# Edits to a minibinder against a pyridoxamine 5'-phosphate oxidase domain protein

The target is a pyridoxamine 5'-phosphate oxidase N-terminal domain-containing protein from the Terrabacteria group.

Target sequence: MIDPTKPKDAHAEERLRTDQIAWIGTVRPDGRPHLVPIWFLWEGESVLFFSKEDQKIRNLTHNPRATLSLDDTKFGGDVVLMEAEAELLARPSAEVVPPAYFEKYAAGIEGLGMTPEEMTATYRQAVRLRPTRFVSW

Starting binder: SEEELRKEVEKLEKKLEEIKAYLRSNPPDPDDEEVKEKLMELLEEIRRAIEQYSKVATSPEEKELIKKLYQLYAIVVMLLQ

Backbone model:
Amino acid sequence: MIDPTKPKDAHAEERLRTDQIAWIGTVRPDGRPHLVPIWFLWEGESVLFFSKEDQKIRNLTHNPRATLSLDDTKFGGDVVLMEAEAELLARPSAEVVPPAYFEKYAAGIEGLGMTPEEMTATYRQAVRLRPTRFVSW
Amino acid sequence: SEEELRKEVEKLEKKLEEIKAYLRSNPPDPDDEEVKEKLMELLEEIRRAIEQYSKVATSPEEKELIKKLYQLYAIVVMLLQ
Repeated sequence: MIDPTKPKDAHAEERLRTDQIAWIGTVRPDGRPHLVPIWFLWEGESVLFFSKEDQKIRNLTHNPRATLSLDDTKFGGDVVLMEAEAELLARPSAEVVPPAYFEKYAAGIEGLGMTPEEMTATYRQAVRLRPTRFVSW
Repeated sequence: SEEELRKEVEKLEKKLEEIKAYLRSNPPDPDDEEVKEKLMELLEEIRRAIEQYSKVATSPEEKELIKKLYQLYAIVVMLLQ
């Protein structure tokens, strides 16, 4: 649980708001781990991301347990990790995406050569991660 | 310095645009290793710039340029997938 009155938790939350890349860990049906990068939005109590219907989504269909780590660890000295339960949202990304996501990733979406509409059509599966445990240092 | 960091950001932005232009002119088969190698080299350059300049960036202008490096990094990561 993040407590914003603690300096380390305030720092971790600022990083969740601003960092561009996280890695999501999921588990295949046969138990093998899977780890890939995502773009994500911290919504204050949960993480929202949008995905193609690929391996991580197939994994989450069978097992909603996930882990997430921010990509930049400053050589291991500034780390934000969570354990989470995933919810695969029934509504497509275009109906779920908040304006804050586009504000965070405007340069990135343009850099992919996409319009916002093309981005949500390509990454059509919305996923909400609800943290069950935080670790940071 | 801010000027050095700004030139580095501009250089890296230009390299990304060159790769994207190449891709528009030469749509690859899914396993085109040449484009993947170019993207990986660019990713390493961006990472090194972040390491070098984050230690010394103090002004709002320098911090904004560091933010641009992270944005470029995130774009290249997604293109590699």

All structures and binding outcomes described here are computed predictions, not measurements.

## Y73F and Q81E

With binder edits Y73F and Q81E, the modelled interface deteriorates. Y73, in helix 3, originally grazes target D71, while the C-terminal Q81 rests on target P37 and hydrogen-bonds to its backbone. Glutamate lacks the amide donor for that bond, a possible cause, but the mutant has no reliable pose and neither edit is isolated. The starting binder remains the working design.

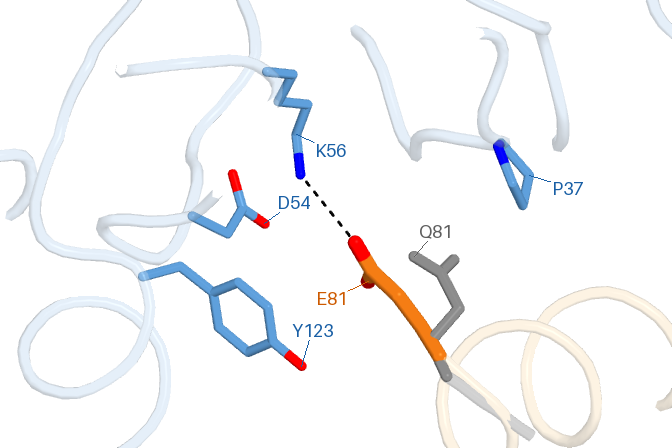
Q81E beside target P37, D54, K56 and Y123, with the old side chain gray, the new one orange and target residues blue. Here and below, any dashes link polar atoms that lie close in one sampled model; the text follows the consensus of the predictions, so the two can differ.

## I75V and L79Y

The helix 3 edits I75V and L79Y leave the score about level. Valine keeps isoleucine's packing on target G108 and G111 and also meets W39. Tyrosine stays against target L112, adding a hydrogen bond to its backbone. The extra contacts bring no net gain, and neither edit is kept.

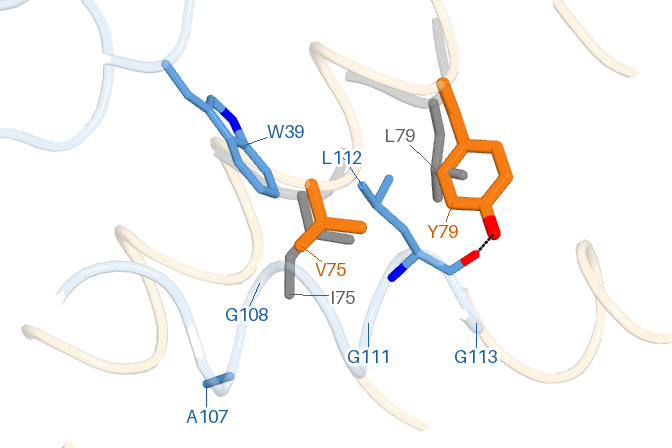
I75V and L79Y with target W39, A107, G108, G111, L112 and G113.

## P30S

P30S makes no appreciable difference to the modelled interface. Neither proline nor serine at this binder loop position holds a steady contact with the target, which probably explains the tolerance. P30 stays.

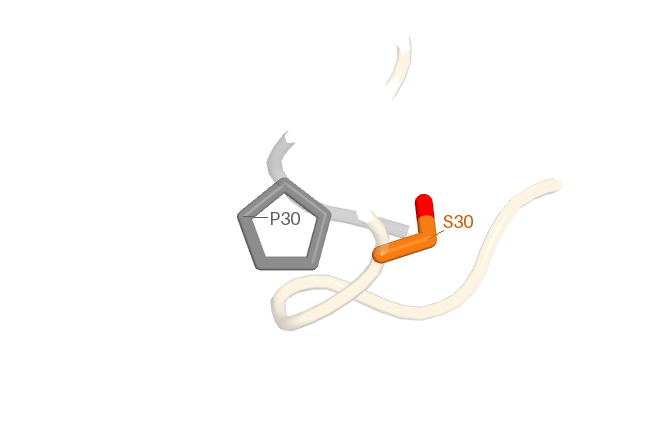
P30S, with no target residue close enough to draw.

## Y70H

The Y70H mutant is comparable to the working design by the score. In helix 3, Y70 packs against and hydrogen-bonds to target D72, whereas the shorter histidine makes no lasting contact. That interaction therefore seems dispensable, though the edit is not adopted.

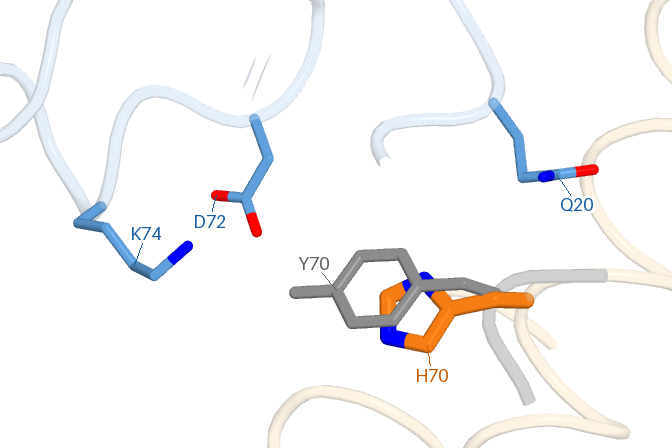
Y70H near target Q20, D72 and K74.

## I75T, V77Y and M78W

When I75T, V77Y and M78W are combined, the result is inferior by the score. The original helix 3 side chains make nonpolar contacts: I75 with target G108 and G111, V77 with I21 and P37, and M78 with W39 and Y123. Adding bulky rings and a polar group may spoil this fit, but no dependable pose emerges to show how. All are discarded.

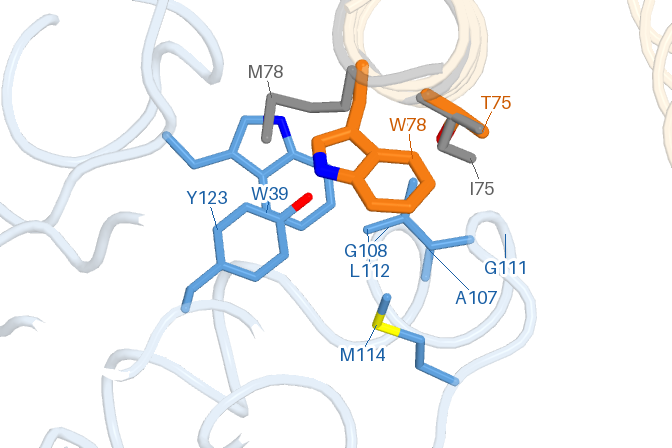
M78W and I75T, with the mutant laid onto the earlier design's pose, near target W39, A107, G108, G111, L112, M114 and Y123.

## L43F and E51R

L43F and E51R, both in helix 2, improve the modelled interface. Leucine has no steady target contact, but the larger phenylalanine reaches W23 and P37, nonpolar rings well suited to an aromatic partner. Arginine lies against target F75, which glutamate only brushes. Elsewhere, binder K55 gains packing on target F75 and binder Y73 on I21 and D71, while A74 and Q81 lose packing on target I21 and P37, respectively. This mutant becomes the working design.

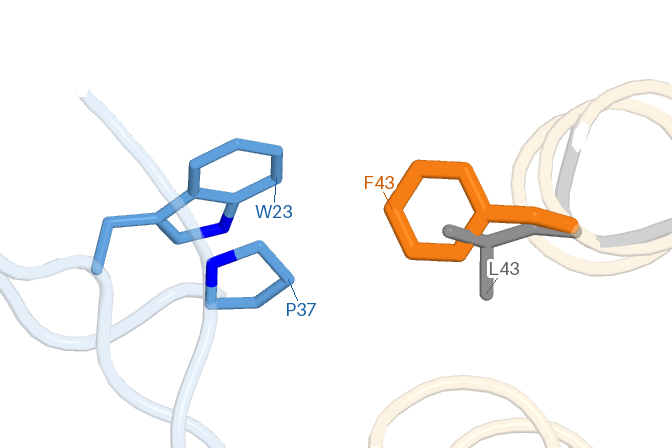
L43F with target W23 and P37, the old binder laid onto the new pose.

## Y70K and Q81L

Under Y70K and Q81L, the modelled interface deteriorates sharply. Beforehand, Y70 hydrogen-bonds to target D72, and Q81 to K56 and the backbones of P37 and K52. The mutant cannot be placed with confidence. Since histidine was tolerated at position 70, suspicion falls on leucine's inability to form side-chain hydrogen bonds, although lysine may contribute. Both edits are dropped.

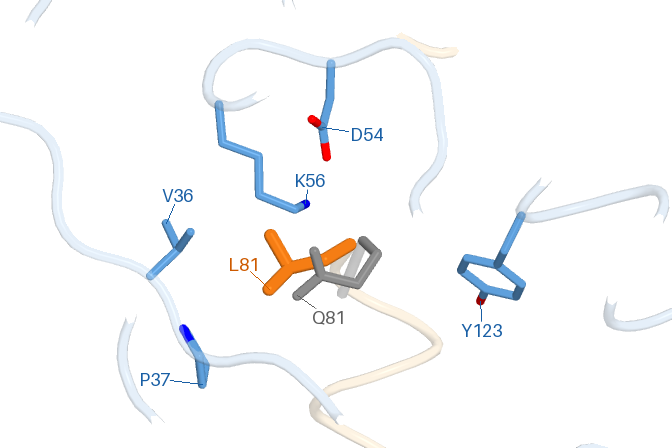
Q81L among target V36, P37, D54, K56 and Y123.

## V77A

V77A alone yields a mutant far superior by the score. Alanine packs on target I21 and P37, just as valine does. Nearby, binder L80 now reaches P37, and Q81 gains packing on target I38 and a hydrogen bond to the F50 backbone. Binder K55 loses target F75, Y70 its bond to D72, and A74 its packing on W39. A smaller, helix-favoring residue plausibly lets the end of helix 3 seat better. V77A joins the working design.

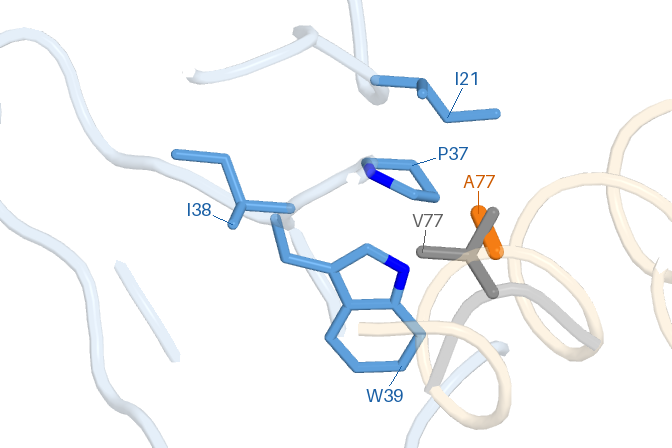
V77A against target I21, P37, I38 and W39.

## D31E and R47K

The charge-preserving pair D31E and R47K leaves the modelled interface essentially unchanged in quality. The loop residue D31 loses its salt bridge to target R58, and position 47 in helix 2 loses a glancing contact with W23. Binder Q81 also releases the target F50 backbone. These interactions appear to matter little, and the working design stands.

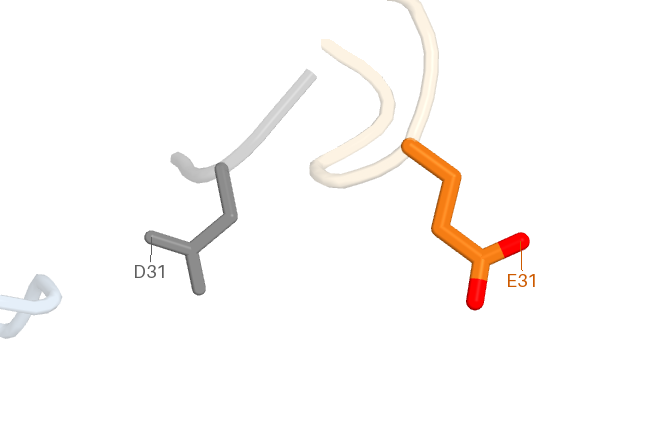
D31E, with the old binder laid onto the new pose and no target residue close enough to draw.

## M78P

Introducing M78P makes the modelled interface deteriorate greatly. Proline retains methionine's partners, target W39, L112 and Y123, and adds a backbone hydrogen bond to Y123. Binder K20 and I75 gain target L112, and F43 gains P37. However, binder A77 leaves target I21, and Q81 leaves I38 and F50. Proline lacks the backbone NH that a helix needs, so distortion of helix 3 is a likely cause. M78 is retained.

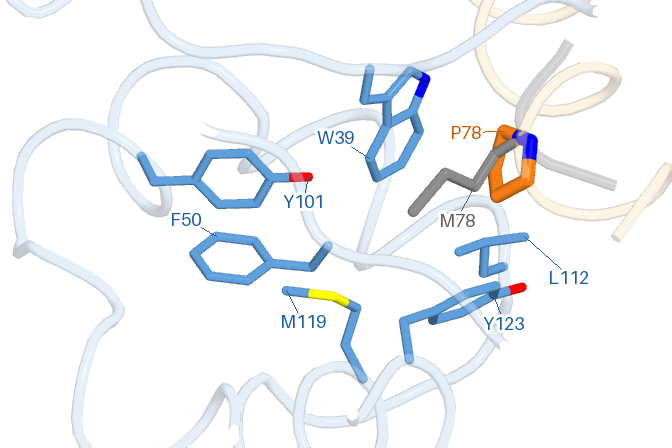
M78P with target W39, F50, Y101, L112, M119 and Y123.

## Q81E

On its own, Q81E is far inferior by the score. Glutamine packs on target I38, K56 and Y123 and hydrogen-bonds to the F50 backbone. Glutamate keeps Y123 and forms a salt bridge with K56, but sits near the like-charged D54, and binder L80 loses target P37. Repulsion and the missing amide donor probably outweigh the salt bridge. Q81 stays.

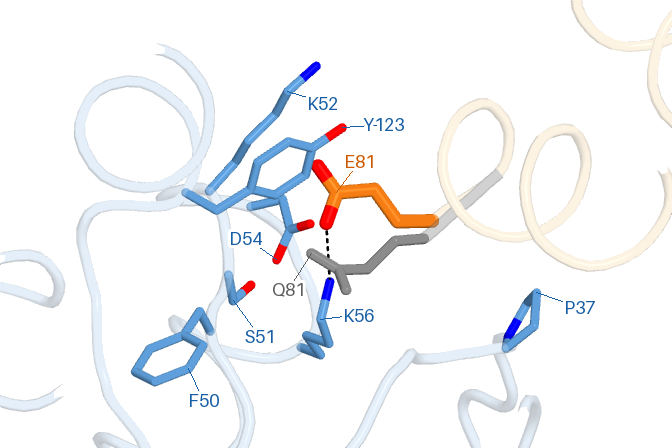
Q81E with target P37, F50, S51, K52, D54, K56 and Y123.

## K20L, A74Y and M78W

Together, K20L, A74Y and M78W cause the modelled interface to deteriorate. Leucine forfeits the hydrogen bond from K20, in helix 1, to the target G111 backbone. Y74 adds packing on target Q20, I21 and W39, and W78 adds M119 and a backbone bond to Y123. Among other shifts, binder A77 loses target P37 and Q81 loses packing on K56. The large rings may displace the helix end, but no edit can be singled out, and none is kept.

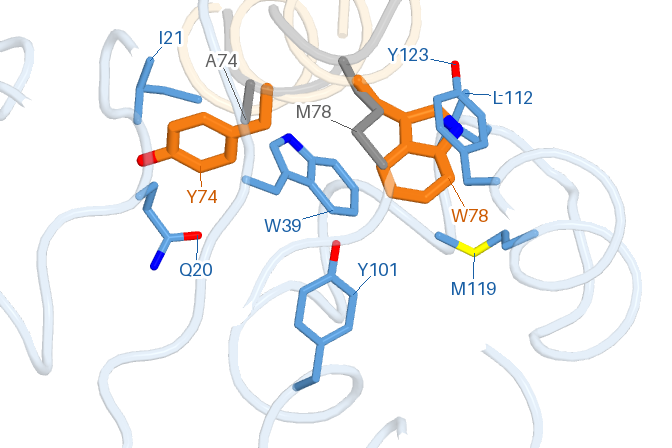
M78W and A74Y with target Q20, I21, W39, Y101, L112, M119 and Y123.

## F43S and Y73S

The mutant carrying F43S and Y73S is markedly inferior by the score. F43 had packed on target W23, while Y73 had covered I21 and both packed on and hydrogen-bonded to D71. Of these contacts, the serines keep only a faint touch on I21. Binder L80 and Q81 also lose target P37 and F50, respectively. Serine is probably too small and polar to cover this surface, although the individual costs are unresolved. Both aromatics remain.

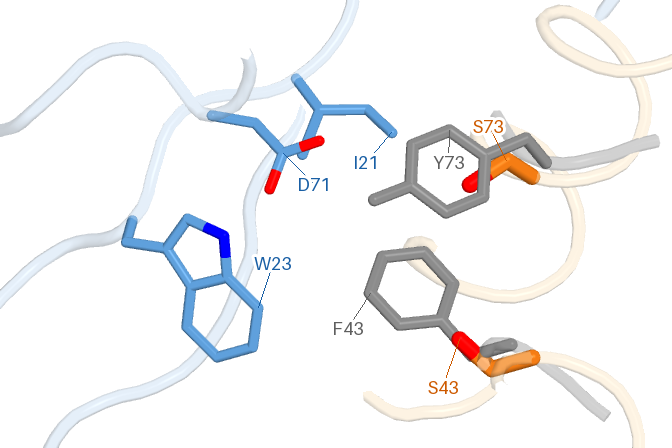
Y73S and F43S facing target I21, W23 and D71.

## R51E

Reverting position 51 with R51E has a neutral effect on the score. Arginine and glutamate both pack on target F75, so charge seems unimportant here. This suggests that L43F supplied the earlier joint gain, though the background has since changed. The working design keeps R51.

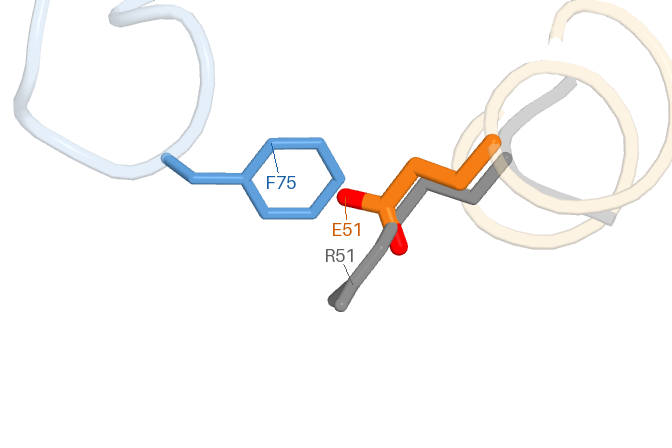
R51E beside target F75.

## D31E, A74L and I75V

With D31E, A74L and I75V, the modelled interface improves. Leucine preserves alanine's backbone hydrogen bond to target W39 and adds packing on Q20, I21, W39, Y105 and G108. V75 touches target L112 as well as G111, while E31 gives up the R58 salt bridge. Binder M40 gains target W23, and Q71 gains G111 and a bond to the A107 backbone. Binder L79 loses target L112, and Q81 loses I38 and F50.

Leucine filling a largely nonpolar space is the likeliest explanation, since the other edits appeared in neutral mutants, but A74L is not tested alone. All three enter the working design.

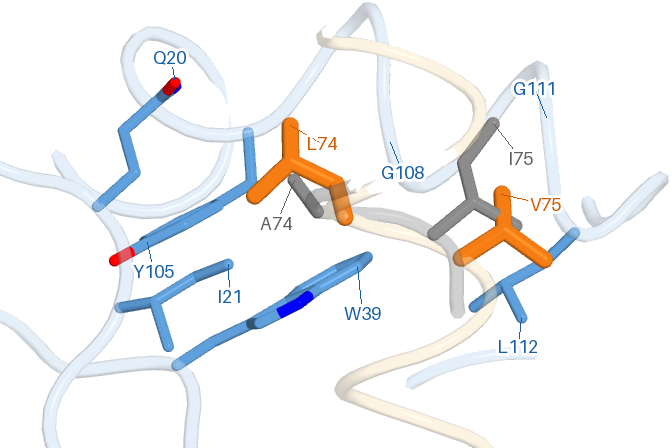
A74L and I75V with target Q20, I21, W39, Y105, G108, G111 and L112.

## R47K and V56T

R47K with V56T scores much like the working design. R47 now forms a salt bridge with target D71, which lysine scarcely reaches, and binder loop position 56 has no stable target contact as either residue. The salt bridge appears optional. Neither edit is carried forward.

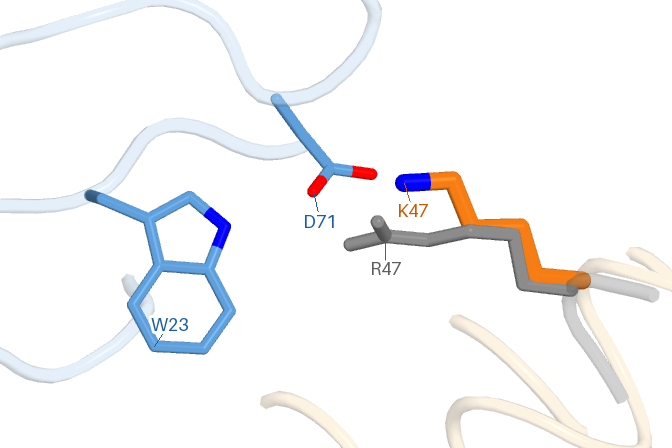
R47K near target W23 and D71.

## S1G, K20I and M78P

The combination of S1G, K20I and M78P is inferior by the score. Position 1 makes no steady target contact either way, and isoleucine cannot reproduce K20's bond to the target G111 backbone. P78 keeps methionine's packing partners, but binder M40 loses target W23 and Q71 loses A107 and G111. Proline, already unfavorable alone, may suffice to explain the decline. The working design is unchanged.

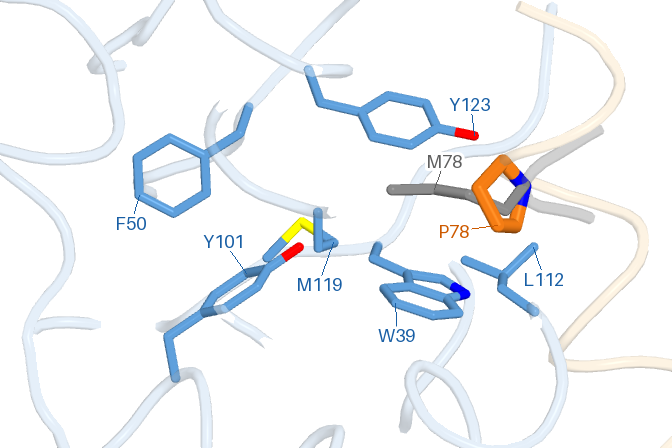
M78P in the triple mutant, with target W39, F50, Y101, L112, M119 and Y123.

## Q71L and M78P

Pairing Q71L with M78P, both in helix 3, makes the modelled interface deteriorate. Leucine still touches target A107 but lacks glutamine's hydrogen bond to its backbone and packing on G111. P78 again contacts target W39, L112 and Y123, while binder L74 loses I21. The proline obscures any cost of Q71L, and both are set aside.

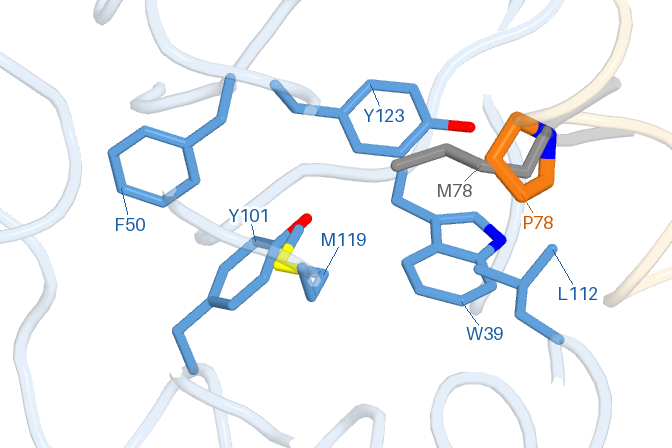
M78P in the double mutant, with target W39, F50, Y101, L112, M119 and Y123.

## M78P on the updated working design

Here M78P alone is inferior by the score. Proline again keeps methionine's packing and adds a backbone bond to target Y123. Despite gains at binder F43, L79 and Q81, binder Q71 loses target A107 and G111, and L74 loses I21, consistent with a disturbed helix 3. Proline thus suffices for a decline, leaving its earlier companion edits unjudged. M78 stays.

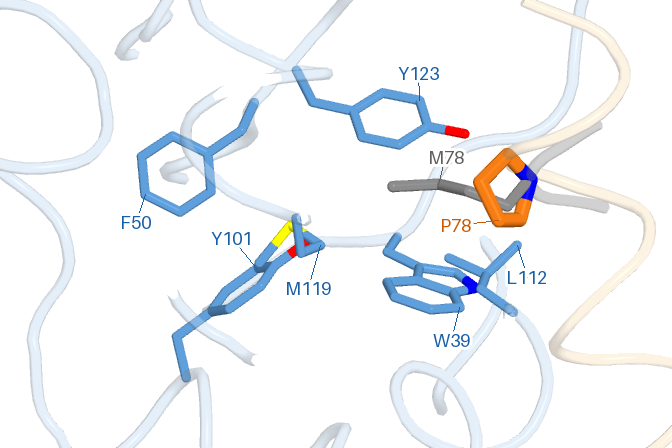
M78P alone, with target W39, F50, Y101, L112, M119 and Y123.

## Final design and what the predictions favor

The best design carries D31E, L43F, E51R, A74L, I75V and V77A. It is far superior to the start by the score, and its interface is predicted with confidence.

Final binder: SEEELRKEVEKLEKKLEEIKAYLRSNPPDPEDEEVKEKLMELFEEIRRAIRQYSKVATSPEEKELIKKLYQLYLVVAMLLQ

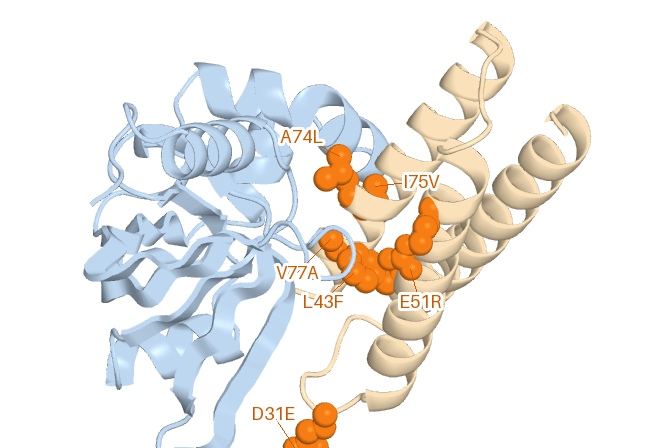
The final complex, with the target pale blue, the binder pale orange and side chains that differ from the start as orange spheres.

The predictions favor an intact helix 3 with nonpolar side chains sized to the target's surface. Binder position 77 does best as a small alanine against target I21 and P37. Leucine suits position 74, among target I21, W39 and Y105, and flexible methionine suits 78, against W39, L112 and Y123. Valine at 75 covers target G111 and L112, and L80 rests on P37. Aromatics at binder 43 and 73, supported by M40, cover target I21, W23 and D71.

Position 81 favors a neutral, hydrogen-bonding glutamine near target K56 and Y123. Binder K20 and Q71 bond to the target backbone at G111 and A107, although their separate value is unproven. Binder positions 30, 31, 47, 51, 56 and 70 tolerate at least some substitution.

The predictions argue against proline at 78, glutamate at 81 beside target D54, and shrinking both 43 and 73 to serine. Bulky rings at 74, 77 and 78, and leucine at 81, also warrant caution, though they were tried only in combinations.